# Nanobody swaps at a helical site on a DUF1801 protein

Target, a DUF1801 domain-containing protein from Pseudomonadota: MTAPGVDALLRSVADGKLRQDCYFLVKLMQNVVGEPARVCGDSVLGFGSRPGRAAGAEGDFRLGFAPRRNEITLYLGGGLEGLETIVARLGKYRAGKACLHLKGLDGINPTVLQQLLVEANARARAG

Starting nanobody: DVQLVESGGGLVQPGGSLRLSCAASESAVRSHYLAWYRQGPGEQRELVAVIYIDGRTLYADSVKGRFTISRDNAKNMVYLLMSNLRPEDTAVYYCNRLGDEPWGQGTQVTVSS

Folding the sequences together gives this model.
């Protein structure tokens, strides 16, 4: 279930290791949200939609990520508030205001990542 | 057609070892990743180990150092070698492509004293 724009964005990730992590994240987020990825803006892969948001509006997805040159930025639709205990167990990350920056998934606990995404998706659905 | 069939579960005492097997179709072996999940009684399935097509692996902290995921592409097999098993490892274990339906029947691992 990969739309052509999503596939093109994933193929454009030059670093093969990071690209493989992106394929993993697409599948994991699709599984958690129950909806396929779509391209939001220029470089964000978004999953799901939030109540009361216009289609395509900034932050209308419940979960998303963007591949960067040497990292992946995770976007959690409801922000990080309330998720601190889960995030603390995630592994290697750098927190932004409403996002998490990962150098790839090698330093990430996949069980905690899944738990984080499940909870973040649930919170974004409620809001 | 993607088929993943789990086997190798059983009853084992704490500290014991088991090797789970996942017979995969040729197309499943060529996936970017394959994973082992487990589901304990009354729990949601949790992701415990991942192997990428390039050979990299990821593990949940609860199993790191005790479980080893591996694969044999010539035989279309993925394995989970479980060592130093604990009662909390008791679960039905599934091999899957990160949540693809349908799930297999799984293989039961029971760790009890």

The site joined two largely helical stretches of the target. One, from Lys17 to Asn31, presented the aromatic Tyr23 and Phe24 between the charged Asp21 and Lys27. The other, from Leu105 to Gln115, met the binder's CDR2 loop and framework. Residues are numbered sequentially along each chain, not by an antibody scheme.

All structures were computed, and outcomes reflect scoring of their interfaces rather than measurement. Each trial modified the reference, meaning the best design up to that point.

## CDR3 and CDR2 along the target helix

Swapping Leu98 to Phe in CDR3 was predicted to diminish binding sharply. Leucine had rested against the target's Phe24 and Lys27, whereas the variant could not be placed reliably. The larger, rigid ring may have fitted poorly in this version of the loop.

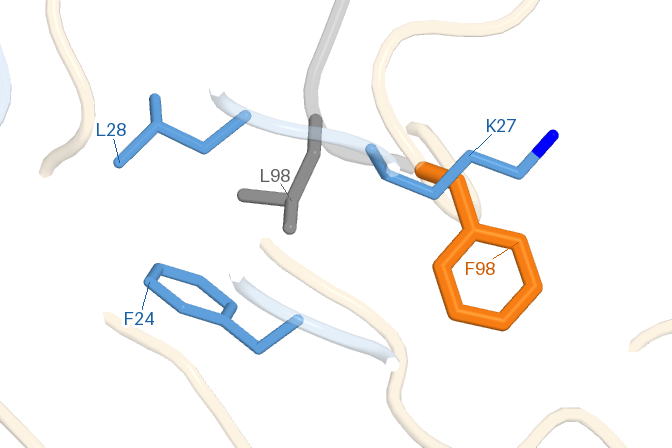
Leu98 to Phe, with the old side chain in gray, the new one in orange, and target Phe24, Lys27 and Leu28 in blue. In every panel, a dashed line is a polar contact in that particular model; the description keeps to bonds found in a majority of the models.

In CDR2, Tyr52 to Leu was predicted to diminish binding. Tyrosine had lain against target Gln20 and Phe24 and hydrogen-bonded to Asp21. The variant's pose was uncertain, but leucine offers neither the aromatic ring nor the hydroxyl.

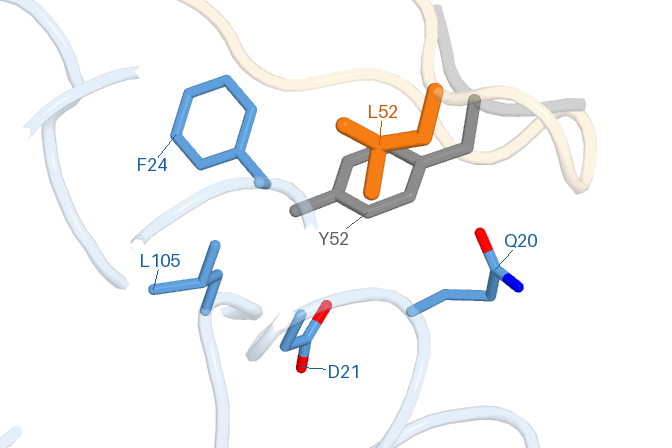
Tyr52 to Leu, with target Gln20, Asp21, Phe24 and Leu105.

Predicted binding also diminished with the neighboring swap, Ile53 to Tyr. Isoleucine had only grazed target Gln20, and no dependable pose emerged with tyrosine, so the contacts did not explain the loss.

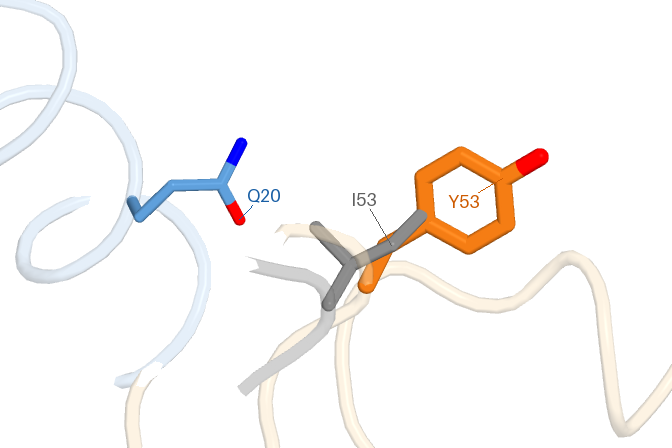
Ile53 to Tyr, with target Gln20.

Arg56 to Lys, still in CDR2, was predicted to diminish binding greatly. Arginine had formed salt bridges with target Asp21 and Asp106 and hydrogen-bonded to the backbone of Lys17, despite that residue's like charge. The variant had no trustworthy placement. Lysine keeps the charge, but probably could not span these partners as the broad guanidinium group did.

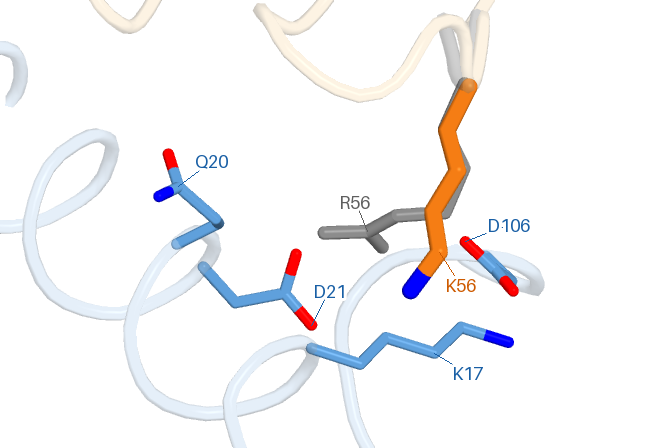
Arg56 to Lys, laid onto the earlier pose, with target Lys17, Gln20, Asp21 and Asp106.

## Hydrophobic contacts of CDR1 and CDR2

Tyr33 to Phe in CDR1 was predicted to boost binding, and the variant became the reference. Both rings sat against target Tyr23, Phe24 and Lys27. The hydroxyl had shown no hydrogen bond to the target, so removing it may have spared the cost of burying an unpaired polar group.

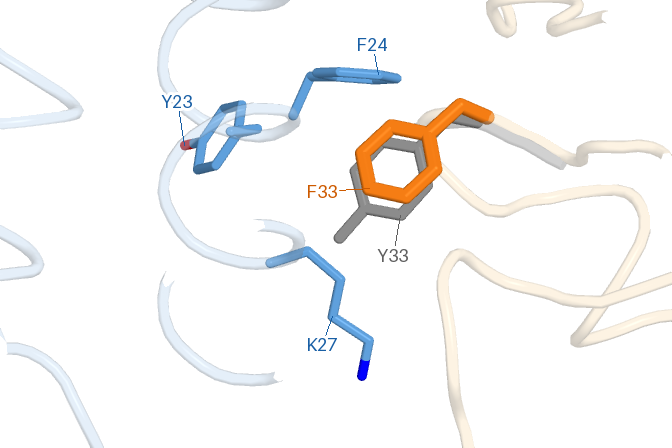
Tyr33 to Phe, with target Tyr23, Phe24 and Lys27.

With Leu58 to Phe in CDR2, predicted binding diminished steeply. Leucine had nestled against target Leu105 and Pro110. The variant's position was unresolved, perhaps because this nonpolar patch could not accommodate a bulkier side chain.

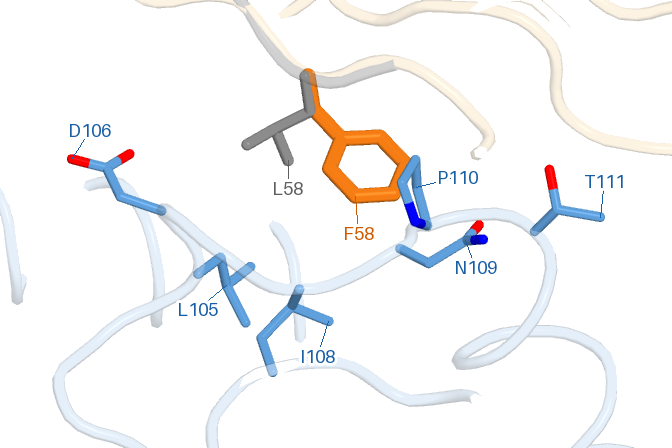
Leu58 to Phe, laid onto the earlier pose, with target residues including Leu105, Asp106 and Pro110.

## CDR3 and CDR1 near target Lys27 and Asn31

The CDR3 swap Gly99 to Thr was predicted to boost binding and was carried forward. Glycine had just brushed target Asn31, and threonine made no persistent contact. In the framework, however, binder Arg45 and Leu47 gained backbone hydrogen bonds to target Gln114, and Leu47 reached target Phe24. Meanwhile, Phe33 left target Tyr23, Leu98 left target Phe24, and Asp100 lost its salt bridge to target Lys27. Threonine restricts the backbone more than glycine and may have changed how the binder sat.

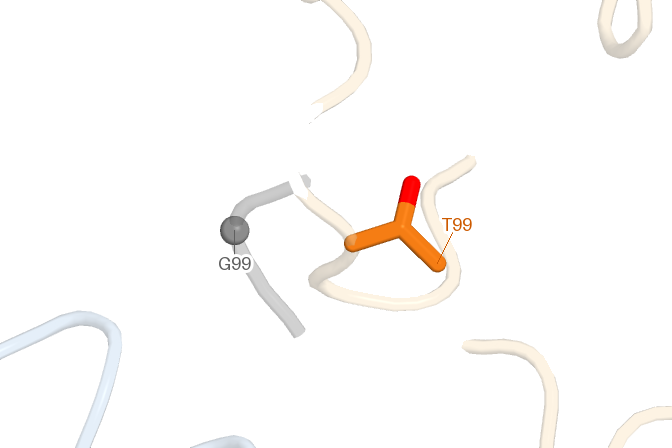
Gly99 to Thr, with the old binder laid onto the new pose and no target residue near enough to draw.

At the same position, Thr99 to Ala was predicted to diminish binding markedly. Threonine had no stable target contact to lose, and the alanine variant could not be positioned with confidence. Since threonine outperformed both glycine and alanine, its branching or hydroxyl may have supported the loop's shape.

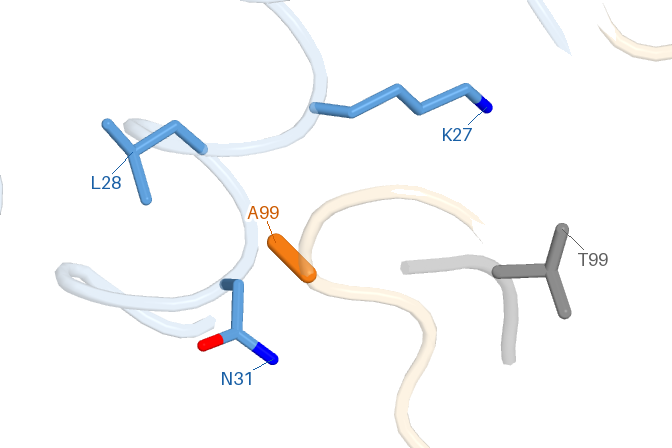
Thr99 to Ala, laid onto the earlier pose, with target Lys27, Leu28 and Asn31.

Back in CDR1, Phe33 to Ile diminished predicted binding. The ring had contacted target Phe24 and Lys27, while isoleucine met Tyr23 and Phe24. Binder His32 lost its hydrogen bond to target Gln20 and its contact with Tyr23, and binder Leu98 traded target Leu28 for Phe24. A flat ring seemed to suit this surface better than a branched aliphatic chain.

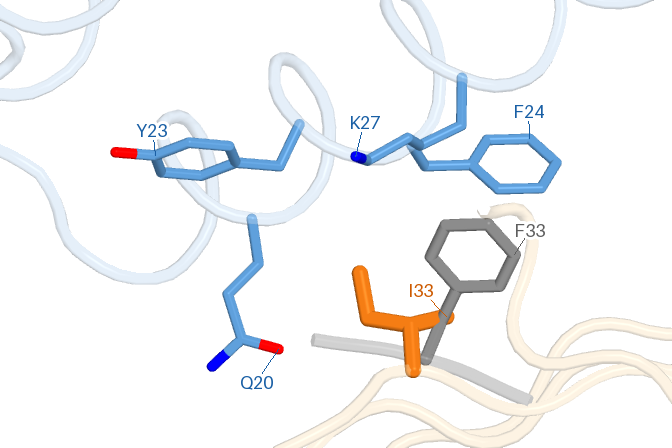
Phe33 to Ile, with target Gln20, Tyr23, Phe24 and Lys27.

## CDR2 at target Asp21, and the base of CDR3

Tyr52 to Asn was predicted to diminish binding severely. In the reference, tyrosine lay against target Gln20, Asp21 and Phe24 and hydrogen-bonded to Asp21. The variant gave no reliable pose. Asparagine can form hydrogen bonds, but was probably too short and polar to replace the ring.

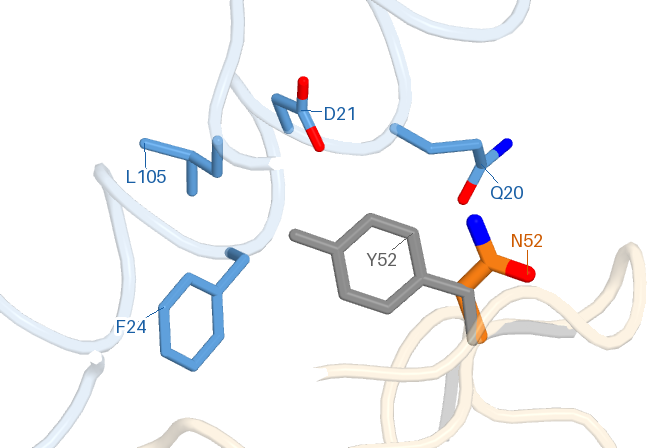
Tyr52 to Asn, laid onto the earlier pose, with target Gln20, Asp21, Phe24 and Leu105.

Tyr52 to Lys likewise diminished predicted binding by a wide margin. Lysine formed salt bridges with target Asp21 and Asp106 but gave up the ring's packing. Elsewhere, binder His32 lost its contacts and Arg45 its bond to target Gln114, while binder Phe33, Leu98 and Thr99 gained contacts with target Tyr23, Phe24 and Asn31, respectively. The added charge pairing apparently could not repay the lost packing.

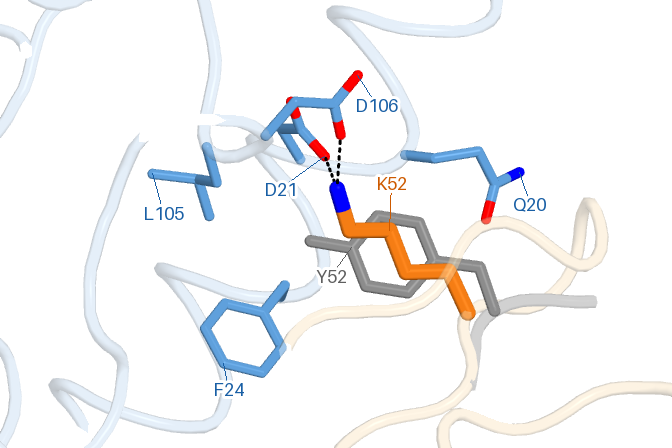
Tyr52 to Lys, with target Gln20, Asp21, Phe24, Leu105 and Asp106.

At the start of CDR3, Arg97 to Tyr was predicted to diminish binding greatly. Arginine had made no lasting target contact. Tyrosine only skimmed target Lys27, against which binder Thr99 now also lay. These small changes left so large an effect unexplained.

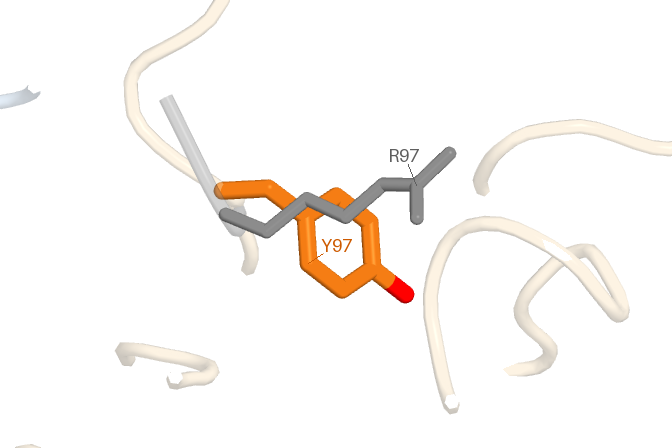
Arg97 to Tyr, with no target residue close enough to show.

Swapping Tyr52 to Ser in CDR2 strongly diminished predicted binding. The pose was doubtful, but serine's hydroxyl sits close to the backbone, with no ring to cover target Gln20 and Phe24 or carry it toward Asp21. Together, the swaps here suggested that tyrosine's combination of reach, flat surface and hydrogen bonding mattered.

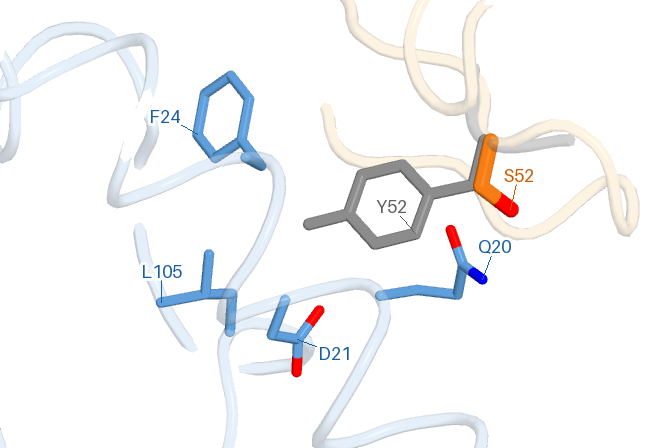
Tyr52 to Ser, laid onto the earlier pose, with target Gln20, Asp21, Phe24 and Leu105.

## CDR3 and the rim of the interface

Glu101 to Asp in CDR3 was predicted to boost binding, giving a new reference. Neither residue touched the target consistently. Binder Phe33 regained target Tyr23 and binder Leu98 regained target Phe24, while His32 lost its contacts and Arg45 its bond to target Gln114. The shorter acid may have acted indirectly, by settling the hydrophobic side chains onto the aromatic patch.

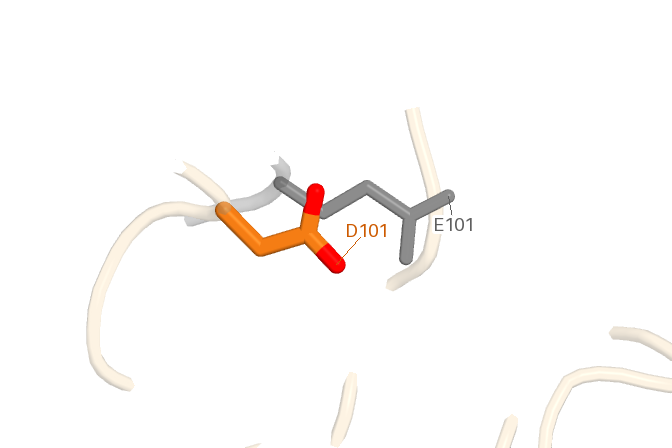
Glu101 to Asp, with no target residue within drawing range.

On this reference, Leu98 to Phe left predicted binding essentially unchanged and was not kept. Leucine had contacted target Phe24, and phenylalanine reached Lys27 as well. The contrast with its large penalty in the starting design suggested that the intervening swaps had made room for the ring.

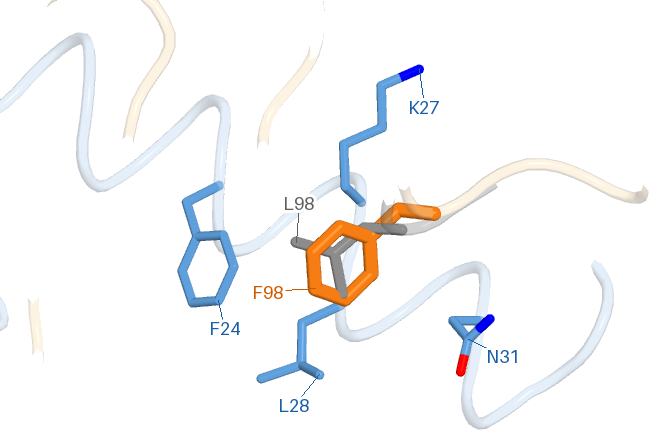
Leu98 to Phe, with target Phe24, Lys27, Leu28 and Asn31.

Nearby, Asp100 to Glu was predicted to diminish binding. A glancing contact with target Gln30 gave way to one with Met1. Binder Phe33, Tyr52 and Leu98 lost packing against target Tyr23, Asp21 and Phe24, respectively. Renewed contacts from binder His32, Arg45 and Leu47 apparently did not compensate.

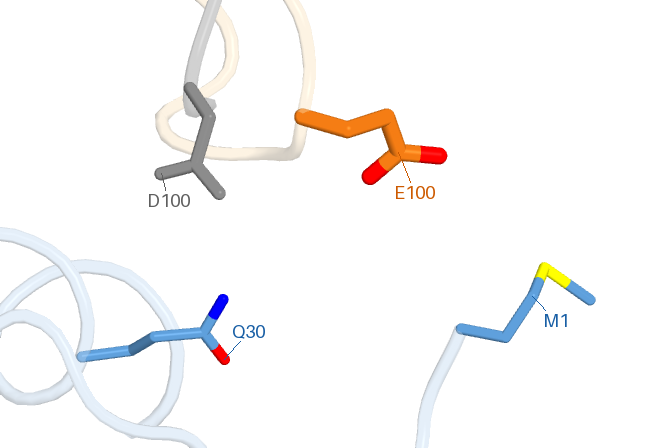
Asp100 to Glu, with target Met1 and Gln30.

Ala28 to Thr in CDR1 made no appreciable difference to predicted binding, and the reference stood. Neither side chain engaged the target in a sustained way, consistent with a position outside the interface.

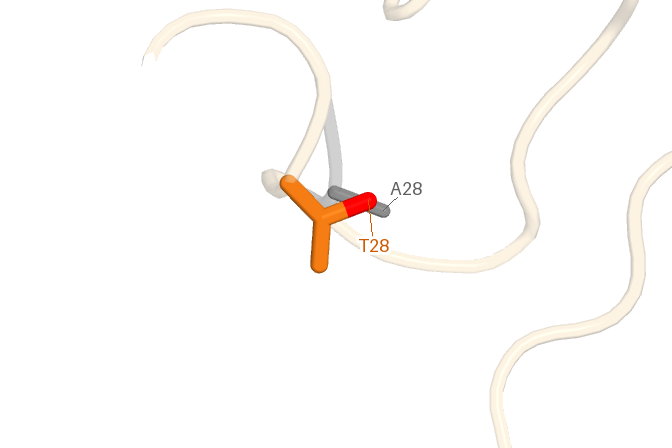
Ala28 to Thr, with no target residue near enough to appear.

## The whole interface

The best design combined Tyr33 to Phe, Gly99 to Thr and Glu101 to Asp. Together these swaps were predicted to boost binding greatly over the start, and the interface was modelled with confidence.

Final nanobody: DVQLVESGGGLVQPGGSLRLSCAASESAVRSHFLAWYRQGPGEQRELVAVIYIDGRTLYADSVKGRFTISRDNAKNMVYLLMSNLRPEDTAVYYCNRLTDDPWGQGTQVTVSS

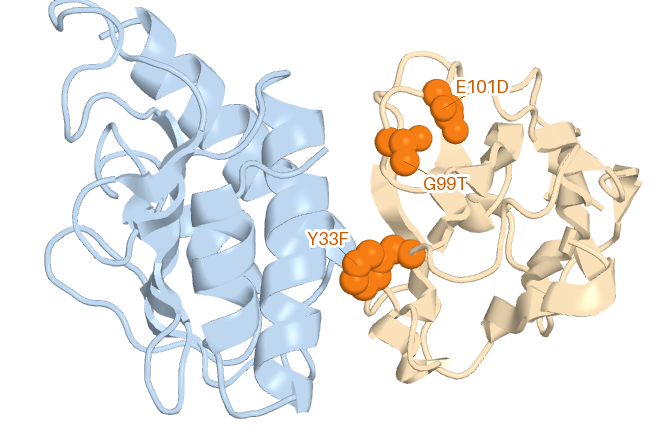
The final complex, with the target in pale blue, the binder in pale orange and the changed side chains as orange spheres.

The predictions favored a binder that surrounded target Phe24 with Phe33, Val50, Tyr52 and Leu98. Position 33 did best with a plain aromatic ring, and position 52 with a tyrosine that both packed and hydrogen-bonded to target Asp21. Position 56 favored arginine, bridging target Asp21 and Asp106, and position 58 favored leucine against target Leu105. Framework Leu47, never varied, added backbone hydrogen bonds to target Thr111 and Gln114. In CDR3, Arg97, Thr99, Asp100 and Asp101 were preferred despite little direct contact.

The predictions argued against trading the rings at 33 and 52 for nonaromatic side chains, treating lysine as equivalent to Arg56, or adding aromatic bulk at 53, 58 or 97. At 98, phenylalanine was at best neutral.